Substitutions in an antibody Fv directed at SirA

The target is SirA, the sporulation inhibitor of replication protein from Sinobaca: MEDVKMIEEEHLQTADRYLLTELLVNTMEQDRSFFLEKTMKLGHFYQELFDVLILRIKQDLHDIKLSLKQQDIRLARSDEAYPGFIVYDIYCCGRHERLHLLKLNMKKRISELLRYYLLDDTSFFDIYYAFK

The starting Fv is: VH: QVQLQQSGPGLVKPSQTLSLTCAISGDSITSTNVLWNWIRQSPSRGLEWLGRILYQNTWINDYALSVKSRITINPDTSKNQFSLQLNSVTPEDTAVYYCARLYRSFTSEEIIWGQGTLVTVSS VL: DIQMTQSPSSLSASVGDRVTITCRASQTIELNLAWYQQKPGKAPKLLIYAASVLQSGVPSRFSGSGSGTDFTLTISSLQPEDFATYYCQQSYEGYTFGQGTKVEIK

The site is largely helical. Val52, Leu53, Leu55 and Leu118 offer hydrophobic surface, while Arg56, Lys58, Gln59 and Asp63 offer polar partners. Antibody residues are marked VH or VL and numbered sequentially along each chain; unmarked residues belong to SirA. All structures and binding changes here come from a computational model, not from measurement.

Step 1. VH threonine 32 changes to serine, VL asparagine 32 to glutamate and VL glutamate 93 to aspartate. The asparagine contacts Leu55 and hydrogen-bonds to Gln59; the threonine grazes Tyr116, and the glutamate His62. The variant is predicted to bind much more weakly. No reliable pose emerges, although a charge beside Leu55 may be costly.

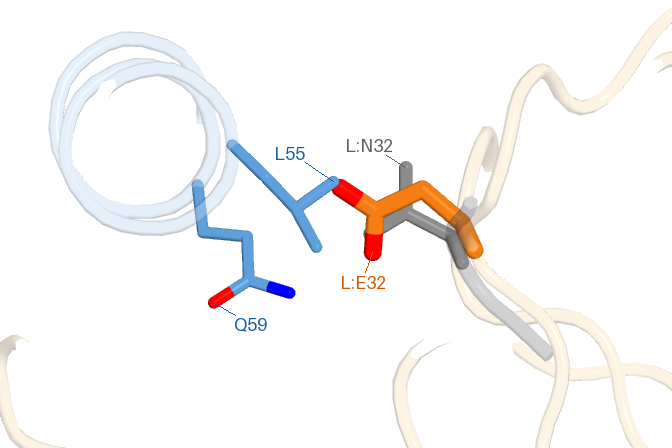
VL asparagine 32 to glutamate, overlaid on the parent pose near Leu55 and Gln59, with the old side chain gray, the new orange and target residues blue. Throughout, dashed lines are the polar contacts of just the one model drawn; some don't hold up in repeat predictions, and the text doesn't count them.

Step 2. VH phenylalanine 106, lying against Val52, Leu53 and Leu118, becomes asparagine, and VL leucine 31, against Leu55, becomes glutamate. A much weaker binder is expected. Its placement is uncertain, but both substitutions plausibly sacrifice hydrophobic burial.

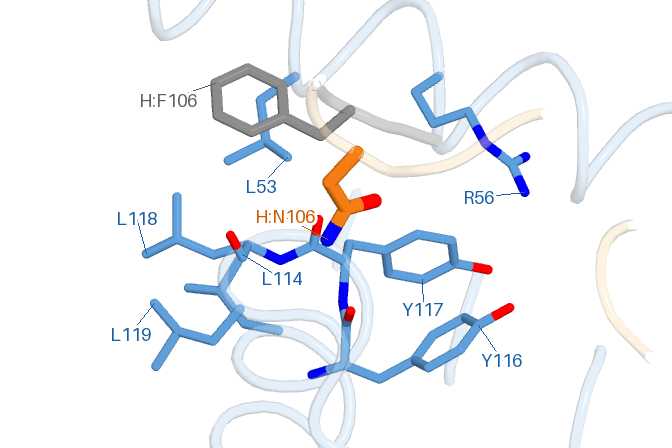
VH phenylalanine 106 to asparagine, overlaid on the parent pose near Leu53 and Leu118.

Step 3. The substitutions are VH threonine 58 to arginine and VL glutamate 30 to aspartate. The threonine skims Glu10, Ser67 and Gln71; the glutamate forms a salt bridge with Lys58. Predicted binding is far weaker, with no dependable pose. Aspartate may fall short of Lys58, or arginine may crowd the edge.

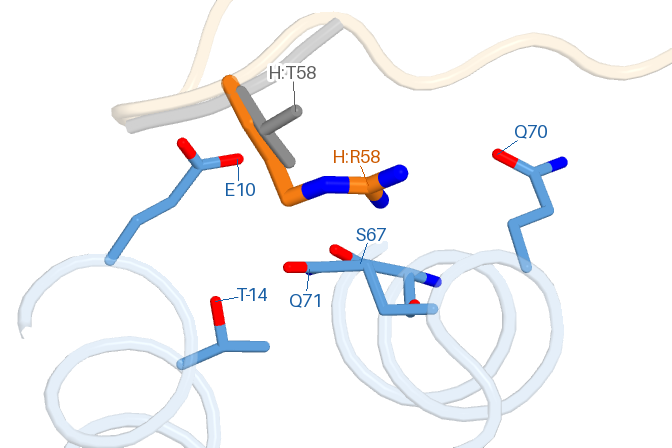
VH threonine 58 to arginine, overlaid on the parent pose near Glu10, Ser67 and Gln71.

Step 4. VH glutamine 56, brushing Asp60, Asp63 and Ile64, changes to lysine, and VH tryptophan 59, brushing Gln70, to valine. This is expected to be a much weaker binder. The model cannot place it convincingly, and such faint original contacts do not explain the loss.

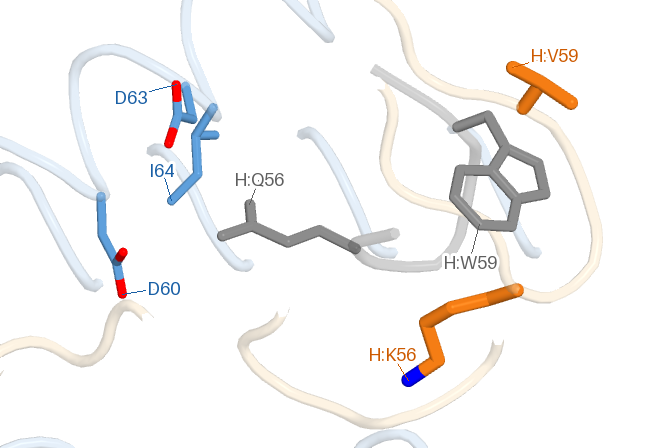
VH glutamine 56 to lysine and tryptophan 59 to valine, overlaid on the parent pose near Asp60, Asp63 and Ile64.

Step 5. VH leucine 54 becomes tyrosine, VH asparagine 61 threonine and VH serine 105 histidine. Respectively, they rest against Asp63, make a backbone hydrogen bond to Gln70, and graze Arg56 and Asp120. The Fv is predicted to bind far more weakly. The pose is unresolved; the added rings may fit poorly.

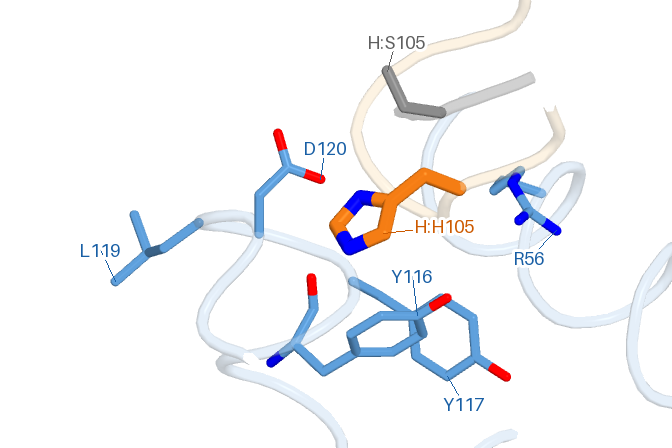
VH serine 105 to histidine, overlaid on the parent pose near Arg56 and Asp120.

Step 6. VH asparagine 61, bonded through its backbone to Gln70, changes to phenylalanine, and VL valine 53, without steady contact, to isoleucine. The result is expected to be a stronger binder and becomes the parent sequence. The backbone bond survives, VL Ile53 reaches Val52, and VH Ile60 gains Leu66. Broader hydrophobic contact is the likely benefit.

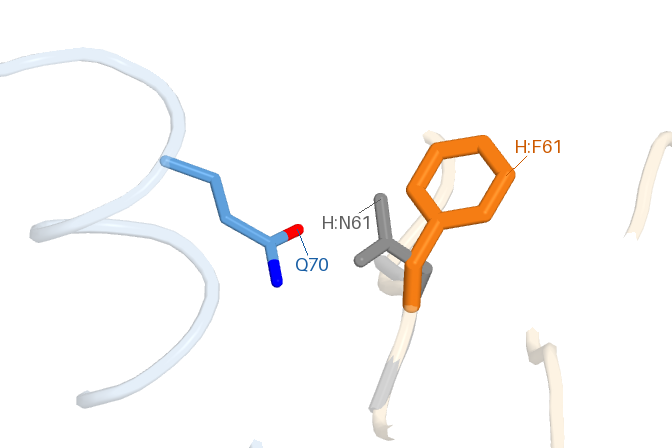
VH asparagine 61 to phenylalanine, beside Gln70.

Step 7. VH serine 105, grazing Arg56 and Asp120, becomes lysine, while VH threonine 107, lacking a steady partner, becomes leucine. The variant is predicted to bind more tightly, and both substitutions are kept. The lysine forms a salt bridge with Asp120 and a backbone hydrogen bond to Arg56; the leucine brushes Val52. Charge pairing probably helps outweigh the bond lost between VH Asn33 and Arg56.

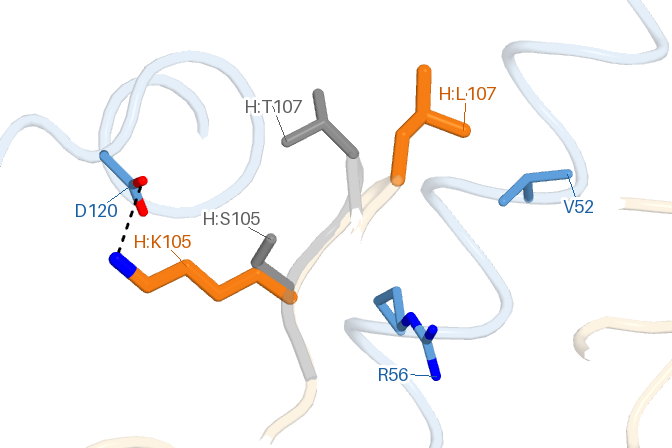
VH serine 105 to lysine and threonine 107 to leucine, with Val52, Arg56 and Asp120.

Step 8. VH leucine 35 changes to aspartate, VH isoleucine 111 to valine and VL serine 52 to arginine. Only the leucine touches SirA, lightly, at Asp63. A stronger binder is expected, and all three enter the parent sequence. VL Arg52 skims Glu48, VH Asn33 regains Arg56 and VL Glu93 settles against His62, while VH Arg104 loses its salt bridge to Asp63. These mixed shifts leave the gain unexplained.

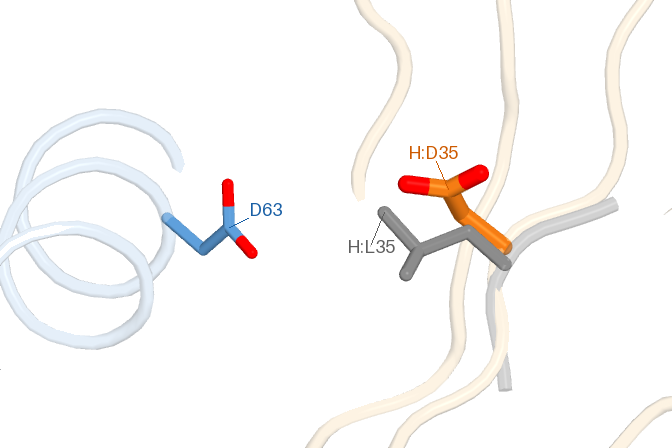
VH leucine 35 to aspartate, near Asp63.

Step 9. VH lysine 105, paired with Asp120, becomes tyrosine, and VL leucine 31, against Asp51 and Leu55, becomes arginine. The Fv is predicted to bind much more weakly. No trustworthy pose results, but losing a salt bridge while placing charge beside Leu55 could account for this.

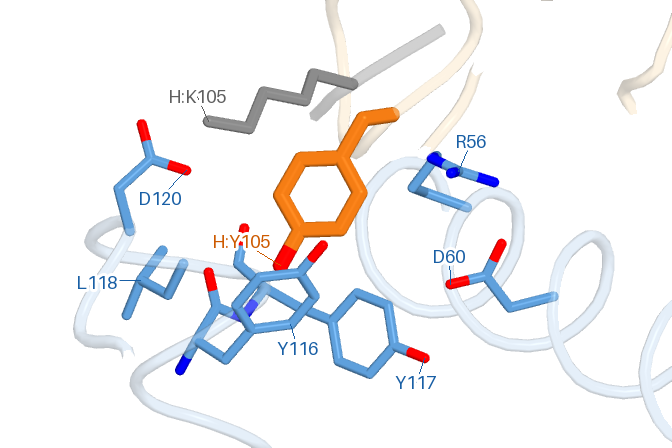
VH lysine 105 to tyrosine, overlaid on the parent pose near Arg56 and Asp120.

Step 10. VH asparagine 57, just reaching Glu10 and Gln13, changes to histidine, and VL alanine 50, just reaching Leu55, to tyrosine. A weaker binder is expected. Yet the histidine meets Gln13 and hydrogen-bonds to Tyr129, and the tyrosine covers Val52 and Leu55 and bonds to Gln59. The added contacts do not explain the decline.

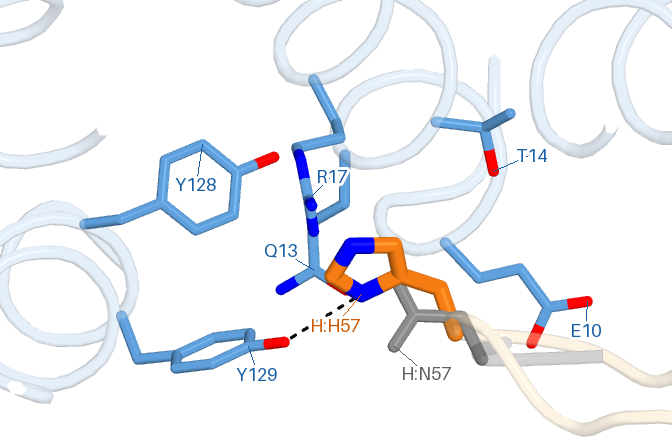
VH asparagine 57 to histidine, with Glu10, Gln13 and Tyr129.

Step 11. VH isoleucine 60 becomes valine, VH arginine 104 alanine and VL leucine 31 isoleucine. The first touches Asp63, Leu66 and Ser67; the second lies along Gln59 and the like-charged Arg56, bonding to the latter through its backbone; the third meets Asp51 and Leu55. Predicted binding is weaker. Valine loses Asp63 and alanine retains only glancing contacts. The lost packing seemingly outweighs VL Ile31 reaching Val52 and a new salt bridge from VH Glu109 to Arg56.

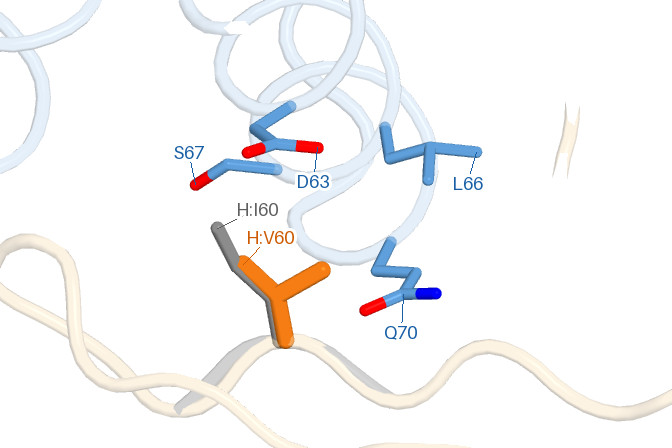
VH isoleucine 60 to valine, with Asp63, Leu66 and Ser67.

Step 12. The substitutions are VH arginine 52 to leucine, VL asparagine 32 to leucine and VL glutamate 93 to arginine. The original residues pair with Asp63, engage Leu55 and Gln59, and touch His62, respectively. This is expected to be a far weaker binder. VH Leu52 has no steady partner, and VL Leu32 touches Gln59 without bonding. New hydrogen bonds from VL Arg93 to His62 and VL Ser91 to Gln59 apparently cannot replace the lost polar pairings.

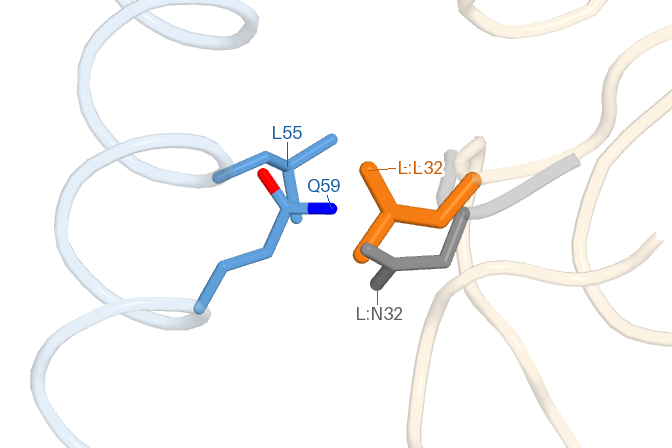
VL asparagine 32 to leucine, with Leu55 and Gln59.

Step 13. VH asparagine 33, hydrogen-bonded to Arg56 and Tyr116, changes to leucine. VH phenylalanine 106, among Leu49, Val52, Leu53 and Leu118, changes to tryptophan, and VL leucine 31, against Asp51 and Leu55, to glutamate. The variant is predicted to bind more weakly. Tryptophan keeps all four partners and bonds to the Leu49 backbone. Likelier costs are VH Leu33, which forfeits both hydrogen bonds, and VL Glu31, which loses contact with the like-charged Asp51.

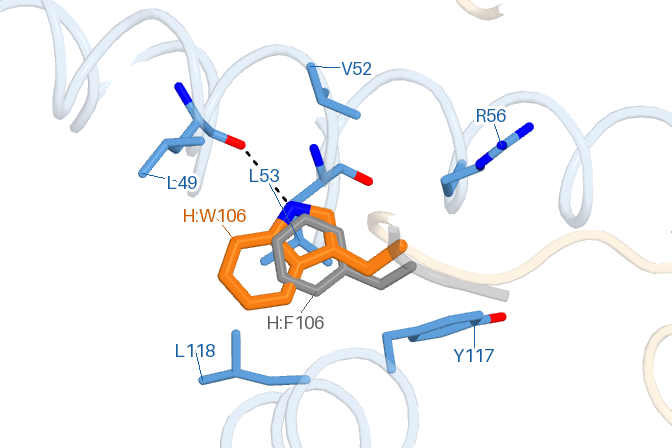
VH phenylalanine 106 to tryptophan, with Leu49, Val52, Leu53 and Leu118.

Step 14. VH asparagine 33, bonded to Arg56 and Tyr116, becomes lysine; VH glutamine 56, brushing Asp60, Asp63 and Ile64, becomes glycine; and VH isoleucine 60, against Asp63, Leu66 and Ser67, becomes tyrosine. A weaker binder is expected. Lysine engages Tyr116 and Asp120, glycine has no steady contact, and tyrosine trades Leu66 for Ile64. VH Asn33's bond to Arg56 is gone, as is that of VH Arg104, which may matter more than the gains.

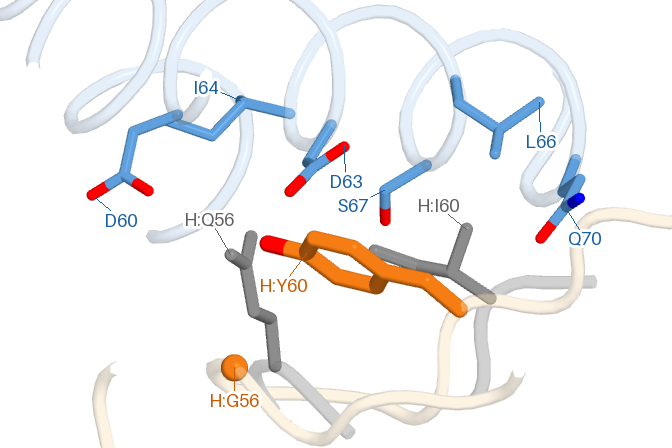
VH isoleucine 60 to tyrosine and glutamine 56 to glycine, with Asp63, Ile64, Leu66 and Ser67.

Step 15. VH asparagine 57 changes to glycine, VH lysine 105 to serine and VL arginine 52 to lysine. The asparagine skims Glu10 and Gln13, the lysine pairs with Asp120, and the arginine skims Glu48. The Fv is predicted to bind more weakly. No replacement makes more than faint contact. Although VH Asn33 now bonds to Asp120, the missing salt bridge is the likeliest cause.

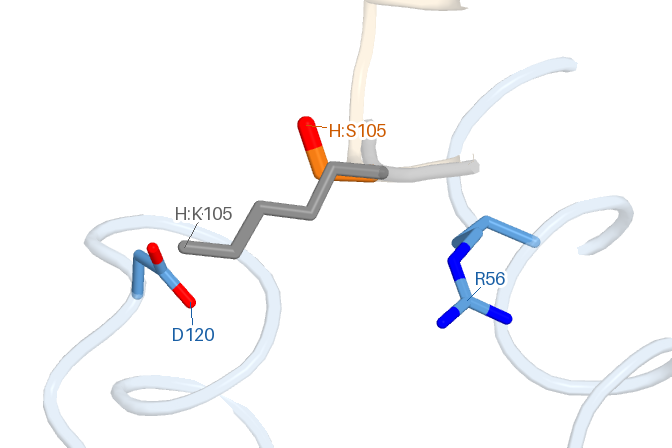
VH lysine 105 to serine, with Arg56 and Asp120.

Step 16. VH isoleucine 60 becomes tyrosine, VH leucine 107 threonine and VL arginine 52 lysine. The isoleucine touches Asp63, Leu66 and Ser67, the leucine Leu49, and the arginine, faintly, Glu48. This is expected to be a much weaker binder. Tyrosine retains only Ser67, now hydrogen-bonded, threonine loses Leu49, and lysine still skims Glu48. The bonds around Arg56 also rearrange. Reduced hydrophobic contact probably contributes.

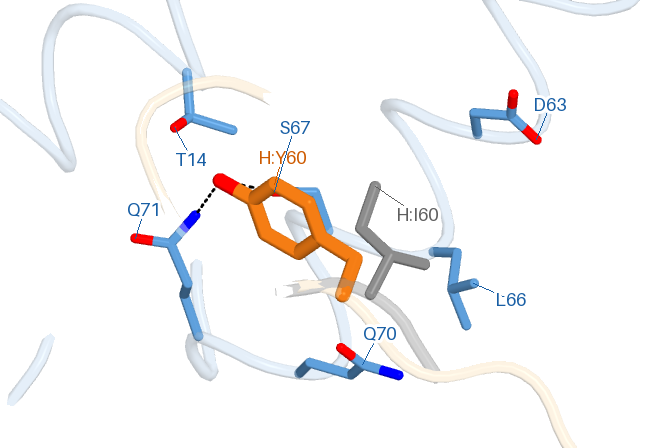
VH isoleucine 60 to tyrosine, with Asp63, Leu66 and Ser67.

Step 17. VH phenylalanine 106, among Leu49, Val52, Leu53 and Leu118, changes to tyrosine, and VL glutamate 93, against His62, to valine. The variant is predicted to bind about as tightly as the parent sequence, which stays. Tyrosine exchanges packing against Leu49 for a hydrogen bond to its backbone, and valine loses His62. Either both changes are tolerated or their effects offset.

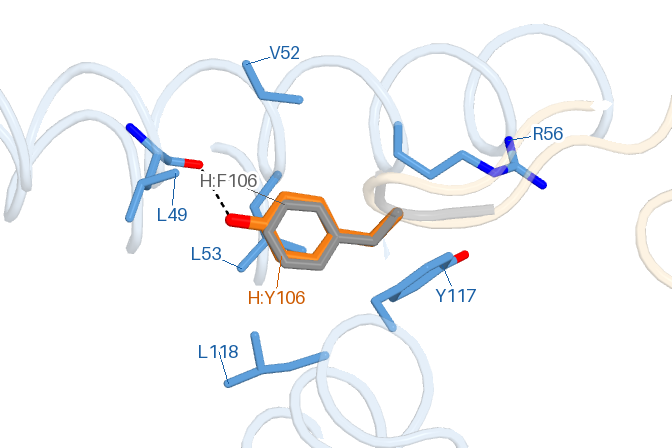
VH phenylalanine 106 to tyrosine, with Leu49, Val52, Leu53 and Leu118.

The best design combines the substitutions of steps 6, 7 and 8. Its modelled interface is confident, and it is predicted to bind far more tightly than the starting Fv: VH: QVQLQQSGPGLVKPSQTLSLTCAISGDSITSTNVDWNWIRQSPSRGLEWLGRILYQNTWIFDYALSVKSRITINPDTSKNQFSLQLNSVTPEDTAVYYCARLYRKFLSEEVIWGQGTLVTVSS VL: DIQMTQSPSSLSASVGDRVTITCRASQTIELNLAWYQQKPGKAPKLLIYAARILQSGVPSRFSGSGSGTDFTLTISSLQPEDFATYYCQQSYEGYTFGQGTKVEIK

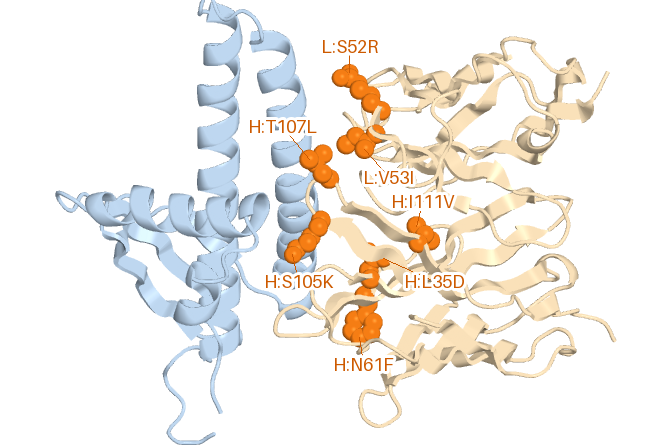
The final complex, with SirA pale blue, the Fv pale orange and substituted side chains as orange spheres.

Since every step changes several residues, individual preferences remain inferences. Over the patch formed by Leu49, Val52, Leu53 and Leu118, the predictions favor an aromatic ring at VH 106, flanked by leucine at VH 107 and isoleucine at VL 53. They also favor leucine at VL 31 against Leu55 and isoleucine at VH 60 against Leu66.

Around these hydrophobic contacts, they favor matched polar partners: VH Lys105 for Asp120, VH Arg52 for Asp63, VL Glu30 for Lys58, VH Asn33 for Arg56 and Tyr116, and VL Asn32 for Gln59. The long side chain of VH Arg104 appears useful despite the nearby positive charge of Arg56. The predictions argue against charge at VL 31 or 32, a small polar residue at VH 106, tyrosine at VH 60, and trading established polar pairs for extra contacts at the rim.